# Fitting a minibinder to a helical surface

The surface this minibinder covers is mostly helical, with hydrophobic side chains flanked by charged ones. It belongs to the diacetylchitobiose-specific IIA component of the PTS system from Borreliaceae.

Target sequence: MNKKKYSIKELIDDISMPVVAYSGEAKSFLQEALEYAKAGNYNKSKEIIEKSKNSIEKAHDAHRRLIQYLTNNPDITTPFILIHAEDHLMSAMSEFNIFEEFISLYKIINEFIKRKKR

Starting binder, 89 residues: ITFEELLQKILDLINSVKSVAQGEDFRRRTKELQELAKDLKQPGDLDVFQEMFPVMFRIANLLIKSHKKEQIMKRAKANGERVPKSLDQ

Predicted complex (target, then binder):
């Protein structure tokens, strides 16, 4: 039975801050992927989307560790920074879905315009 | 419902959903798509409209969902309450 007690500082540094950092990284990749898609470079856009997805997975892993720790330690008051970190993750996940659809839309239009010029 | 009307609906939703974080970017990109759509009026454009409508409909639904989440969060913060778990959906 592996029980690990985290100090409040360790909870913030090991779990909360990685959630925020990876969520922000995922959003930055989404912006980059969209710019490649607008420029017609869909292979690079798709590659960057996978990087964003990996960042979200890392944020999820950090978040799961937080939830498991709090479930096993119900007497700990949740810091506001942990709640804010969860909001960042949810925002990144929502943006990911929206940006994927916009990228698909740009691809359809740009391929159509190419056919018209020929 | 026409392709231009759906794009205008998306633009209206973006204008009302400020914490989708890049509302200005979405507005600009939607306007760019509206300008491109003006060139898609030819009879041979039907297949491209058929490919685009499902994608645009999903975007509208995602923006509506995001807007509802933001309104719920604003009310919770204004009342000093925790965010309801129903936003996890």
């Amino acid at each position: 039975m592996n029980k690990k007690k985290y100090s409040i500082k360790e909870l913030i540094d090991d779990i909360s801050m990685p959630v925020v950092a990876y969520s922000g990284e995922a959003k930055s990749f989404l912006q980059e992927a969209l710019e490649y898609a607008k420029a017609g470079n869909y292979n690079k856009s798709k590659e960057i989307i996978e990087k964003s997805k990996n960042s979200i997975e890392k944020a999820h892993d950090a978040h799961r560790r937080l939830i498991q720790y709090l479930t096993n330690n119900p007497d700990i008051t949740t810091p506001f920074i942990l709640i804010h970190a969860e909001d960042h993750l949810m925002s990144a996940m929502s943006e990911f879905n929206i940006f994927e659809e916009f990228i698909s839309l740009y691809k359809i239009i740009n391929e159509f315009i190419k056919r018209k010029k020929r | 419902i026409t392709f231009e009307e759906l794009l205008q609906k998306i633009l209206d939703l973006i204008n009302s959903v400020k914490s989708v974080a890049q509302g200005e970017d979405f507005r600009r990109r939607t306007k760019e798509l509206q300008e491109l759509a003006k060139d898609l009026k030819q009879p041979g454009d039907l297949d491209v409209f058929q490919e685009m409508f499902p994608v645009m409909f999903r975007i509208a639904n995602l923006l509506i969902k995001s807007h509802k989440k933001e309104q719920i969060m604003k009310r919770a913060k204004a009342n000093g309450e925790r965010v309801p778990k129903s936003l996890d959906q």

All structures and binding effects here are computed, not measured.

At the start, binder helix 3 makes most of the contacts, lying along target I98, E101, F102, L105, I108 and I109. Each candidate is made from and compared with the working design, the best so far, and only improvements carry forward.

## Candidate 1

Problem: Would the R29Y variant outcompete the working design for the target?

Solution: No, it is predicted to lose heavily. R29, in binder helix 2, rests against target Y106. With tyrosine there is no reliable bound arrangement, so arginine's reach or charge may matter.

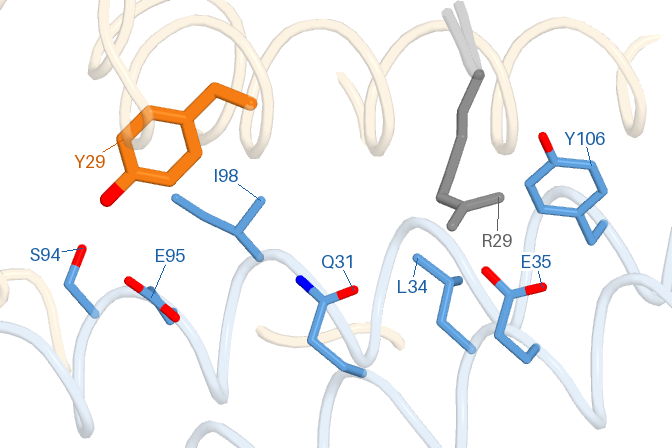
R29Y overlaid on the earlier pose, with the old side chain gray, the new one orange and target residues, including I98 and Y106, blue. Each close-up shows one of several predicted models, with close polar atoms joined by dashes; the text goes by what most predictions agree on, which may be fewer bonds.

## Candidate 2

Problem: What does E51K do to complex formation?

Solution: It is predicted to disfavour it strongly. E51, in binder helix 3, contacts target I108, while the variant cannot be placed with confidence. Reversing the charge may bring repulsion from nearby target K107.

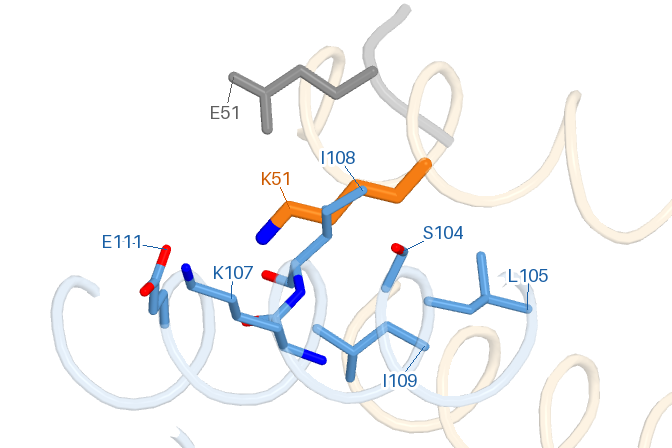
E51K on the earlier pose, with target K107, I108 and E111.

## Candidate 3

Problem: L33E: keep or toss?

Solution: Toss; predicted binding worsens sharply. L33, in binder helix 2, has no lasting target contact, yet glutamate leaves the complex ill defined. The leucine may support the binder's own fold.

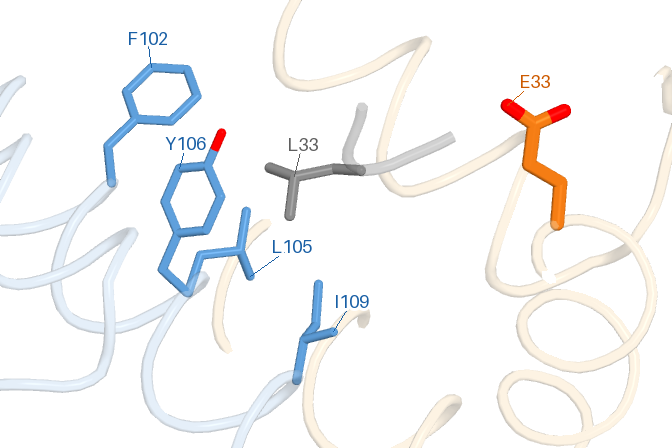
L33E on the earlier pose, with target F102, L105, Y106 and I109.

## Candidate 4

Problem: Does the L33Q variant hold the target more tightly?

Solution: Seemingly not; its modelled grip loosens greatly. Uncharged glutamine also yields no dependable pose, suggesting that losing the hydrophobic side chain is enough to do harm.

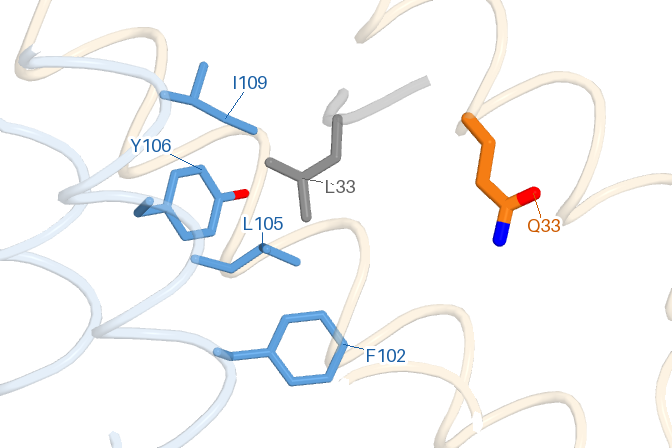
L33Q on the earlier pose, with target F102, L105, Y106 and I109.

## Candidate 5

Problem: Is L87F likely to harm binding?

Solution: No, it is predicted to be neutral. L87, in the binder's terminal loop, only grazes target M90, and phenylalanine finds no steady partner. There is apparently little to lose.

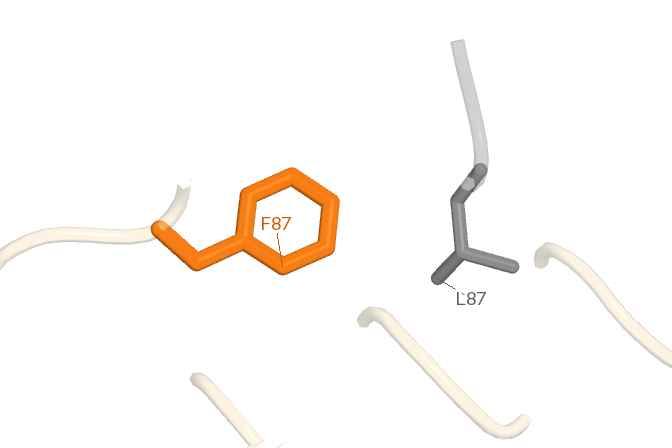
L87F in the new pose, with no target residue close enough to draw.

## Candidate 6

Problem: Is binding worse or better with D88A?

Solution: Neither, by prediction. In the binder's terminal loop, D88 brushes target M90; alanine brushes target H60, H63, M90 and M93. The binder shifts, its R29 moving from target Y106 to F99, but the methyl group seems too small to pack firmly.

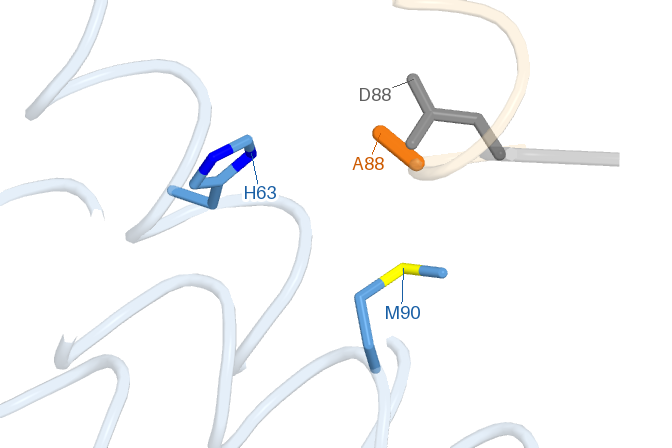
D88A in the new pose, with target H63 and M90.

## Candidate 7

Problem: Would the L33D variant outcompete the working design?

Solution: No, it is expected to lose badly, with no convincing pose. Aspartate is charged and suits helices poorly. All three polar replacements point to a structural role for this binder leucine.

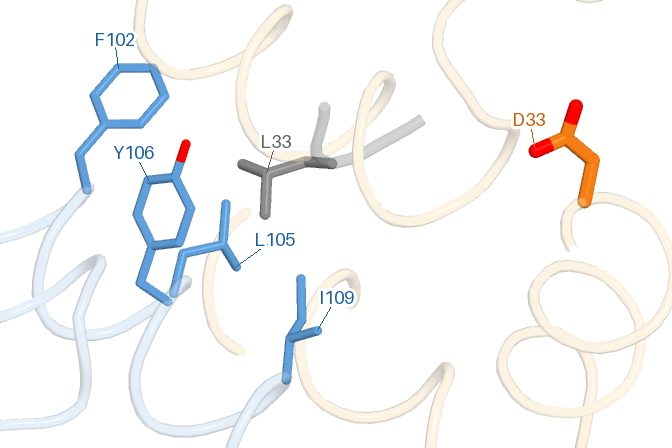
L33D on the earlier pose, with target F102, L105, Y106 and I109.

## Candidate 8

Problem: How does E32Y+R58T affect complex formation?

Solution: It is predicted to be strongly disfavoured. Binder E32, in helix 2, has no steady target contact, but R58, in helix 3, forms a salt bridge with target E101. The variant has no reliable pose. Threonine cannot make that bridge, a plausible cause, though neither substitution is tested alone.

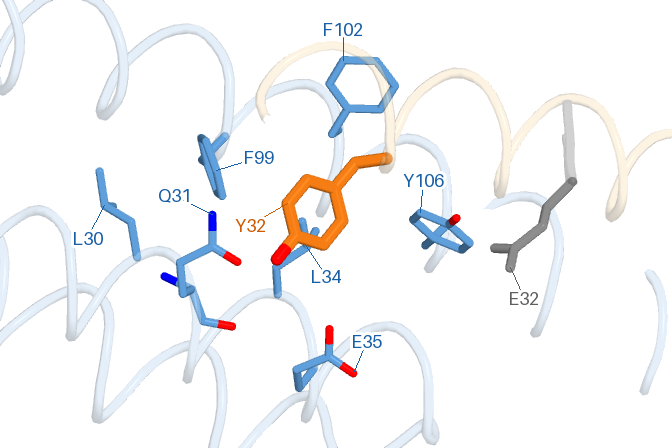
E32Y on the earlier pose, with target F99, F102 and Y106.

## Candidate 9

Problem: D88F: keep or toss?

Solution: Keep; predicted binding improves greatly. Where aspartate skims target M90, phenylalanine packs against target H63, E86, L89 and M90. The pose shifts, and binder E32 meets target F102. Since alanine also removes the charge and shifts the pose without benefit, the ring's packing probably supplies the gain. D88F joins the working design.

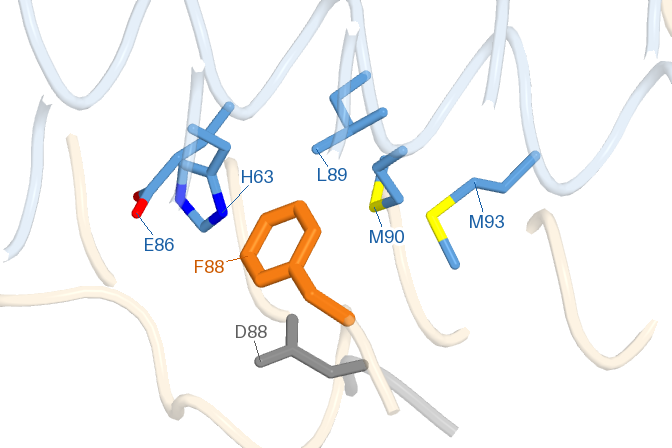
D88F in the new pose, with target H63, E86, L89, M90 and M93.

## Candidate 10

Problem: Does the E51W variant hold the target more tightly?

Solution: Seemingly yes; its modelled grip tightens, and E51W carries forward. Tryptophan touches target I108 less than glutamate does, so local contact does not explain this. The benefit may be indirect: in binder helix 1, F3 now meets target K116 and L7 meets target I109 and I113, while binder R29 leaves target F99 and F102.

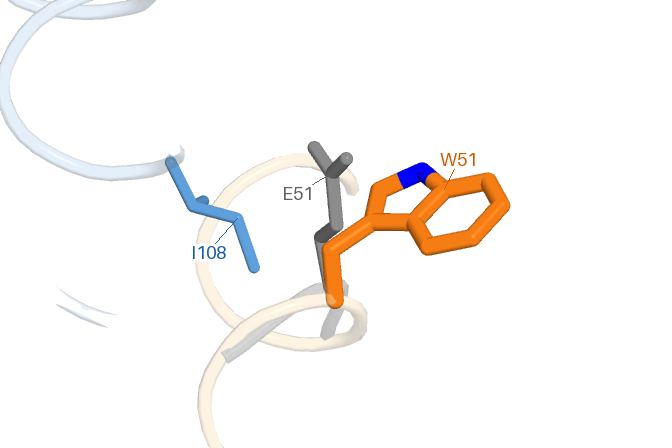
E51W with target I108.

## Candidate 11

Problem: Is K85E likely to harm binding?

Solution: No, the predicted effect is neutral. K85, in the binder's terminal loop, leans on target I67, which glutamate hardly reaches. That contact appears dispensable.

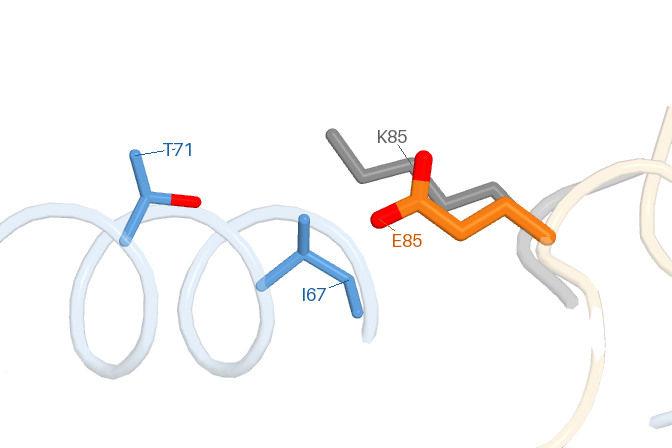
K85E with target I67 and T71.

## Candidate 12

Problem: Is binding worse or better with I59W+K77I?

Solution: Far worse, by prediction, with no trustworthy pose. In binder helix 3, I59 fits against target E101 and F102, while K77 contacts target I83 and pairs with target D87. Tryptophan may crowd its site and isoleucine cannot form the salt bridge, but their effects are not separated.

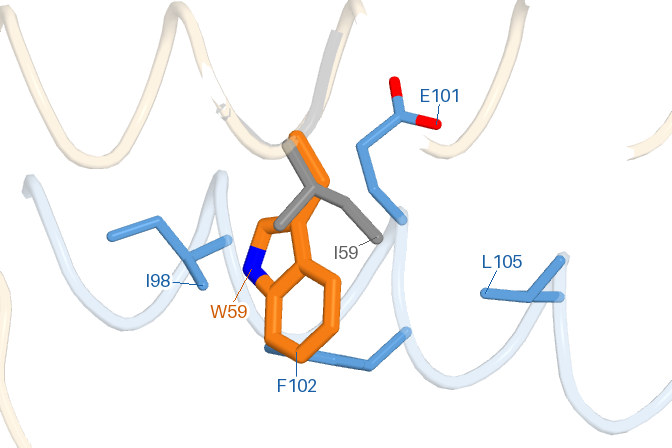
I59W on the earlier pose, with target I98, E101, F102 and L105.

## Candidate 13

Problem: Would F3S+K77W outcompete the working design?

Solution: No, it is predicted to lose by a wide margin. Serine gives up binder F3's contact with target K116. Tryptophan lies against target I83 and D87 without lysine's salt bridge. The pose shifts, separating binder L7 from target I109 and I113, and binder I14 from target F102.

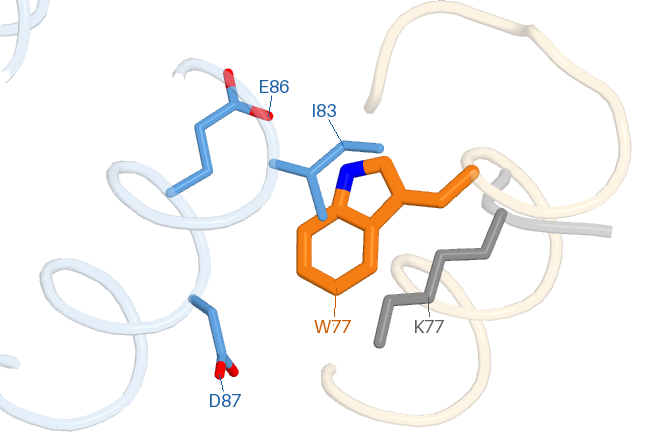
K77W in the new pose, with target I83, E86 and D87.

## Candidate 14

Problem: What does K77W alone do to complex formation?

Solution: It is predicted to leave it about the same. Tryptophan's packing on target I83 and D87 may offset the lost salt bridge. This implicates F3S in the previous loss, perhaps through loosening binder helix 1.

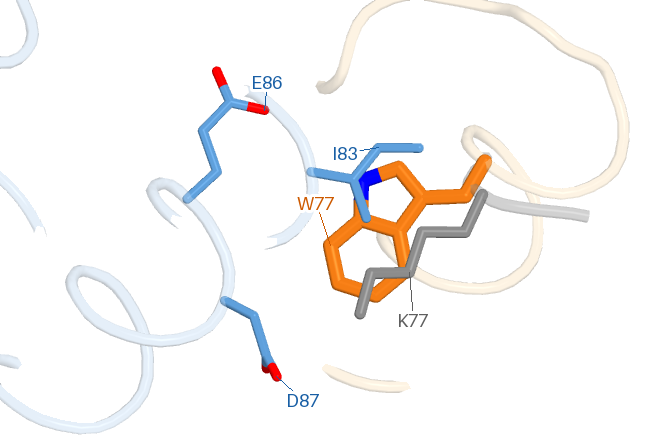
K77W alone in the new pose, with target I83, E86 and D87.

## Candidate 15

Problem: V83P+K85E: keep or toss?

Solution: Keep; predicted binding improves, and both enter the working design. Proline, like valine, just brushes target E86, while binder E85 leaves target I67 and sits near the like charge of target E86. However, binder R82 gains contact with target T78 and a salt bridge to target E86. As K85E alone is neutral, proline may shape the loop, by itself or with glutamate's help.

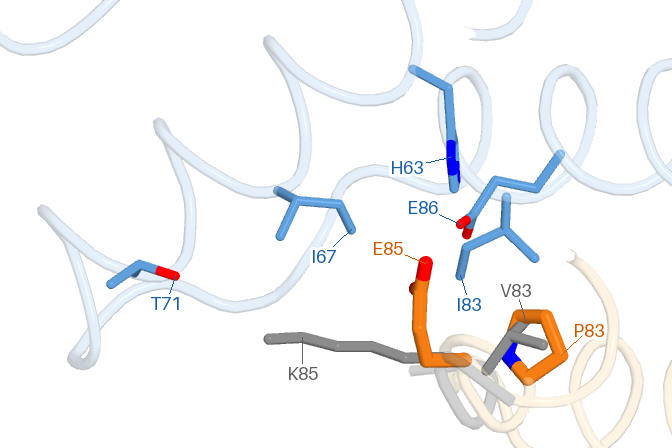
V83P+K85E with target I67, I83 and E86.

## Candidate 16

Problem: Does V48M+G80F hold the target more tightly?

Solution: Seemingly not; its modelled grip loosens. In binder helix 3, methionine reaches target F112 and K116, where valine has no steady contact. In the loop, glycine grazes target I83, whereas phenylalanine covers target P79, F80 and I83. Yet binder R82 loses target L70 and T78, so a disturbed loop may outweigh the added packing. Neither substitution can be blamed alone.

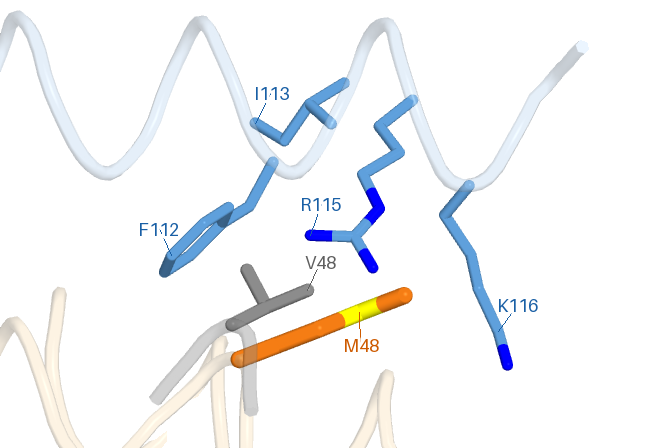
V48M with target F112, I113 and K116.

## Candidate 17

Problem: Is R82H likely to harm binding?

Solution: No, it is expected to be neutral. Histidine preserves the binder loop's contacts with target L70, T78 and E86. A hydrogen bond to target E86 replaces the salt bridge and apparently serves as well. Arginine stays.

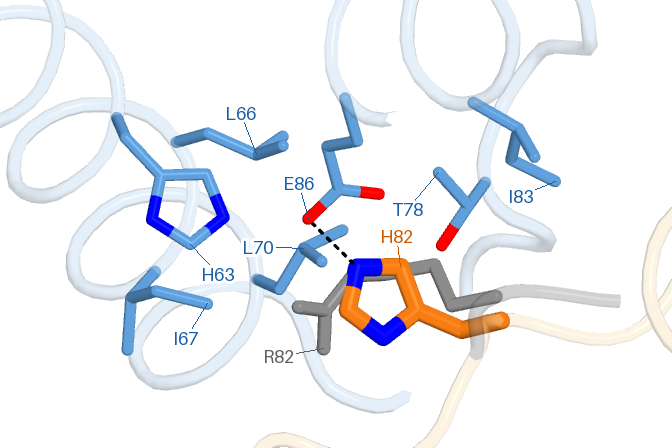
R82H with target L70, T78 and E86.

## Candidate 18

Problem: Is binding worse or better with V48L+F88N?

Solution: Worse, by prediction. Leucine adds contact with target F112, but small, polar asparagine only skims target H60, H63, E86 and M93, giving up phenylalanine's packing on target L89 and M90. Losing the ring is the likelier cause, though it is not isolated.

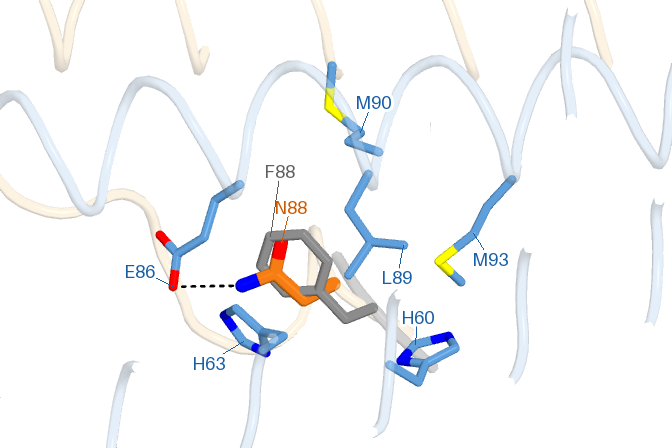
F88N with target H63, E86, L89, M90 and M93.

## What this target wants

The best design carries E51W+V83P+K85E+D88F and is predicted to bind far better than the start.

Final sequence: ITFEELLQKILDLINSVKSVAQGEDFRRRTKELQELAKDLKQPGDLDVFQWMFPVMFRIANLLIKSHKKEQIMKRAKANGERPPESLFQ

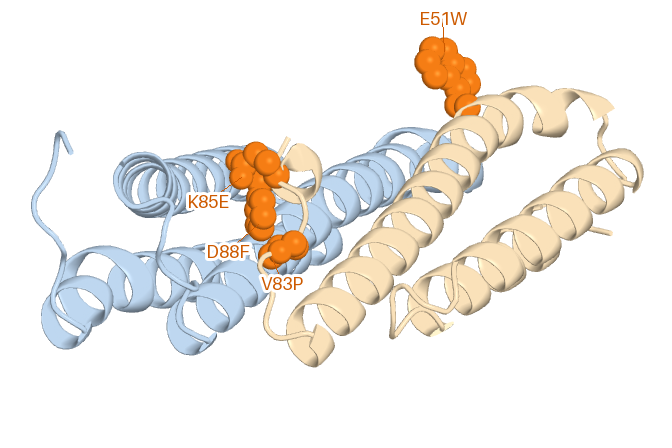
The final complex, with the target pale blue, the binder pale orange and the substituted side chains as orange spheres.

The predictions favour a hydrophobic stripe on binder helix 3 (M52, V55, M56, I59, L62 and L63) along target I98, F102, L105, I108 and I109. Nonpolar F3, L7, L11 and I14 of binder helix 1 extend it, and binder D45 and R58 add salt bridges to target K116 and E101, respectively.

In the binder's loop, they favour an aromatic ring at 88 against target H63, L89 and M90, a polar partner for target E86 at 82, and proline at 83, tested only alongside E85. Binder position 51 does best with tryptophan, while 77 accepts lysine or tryptophan.

They disfavour polar residues at binder position 33, lysine at 51 and tyrosine at 29. Paired substitutions also suggest caution in shrinking binder F3, R58 or F88, or enlarging I59. New contacts need not improve predicted binding when existing ones are lost.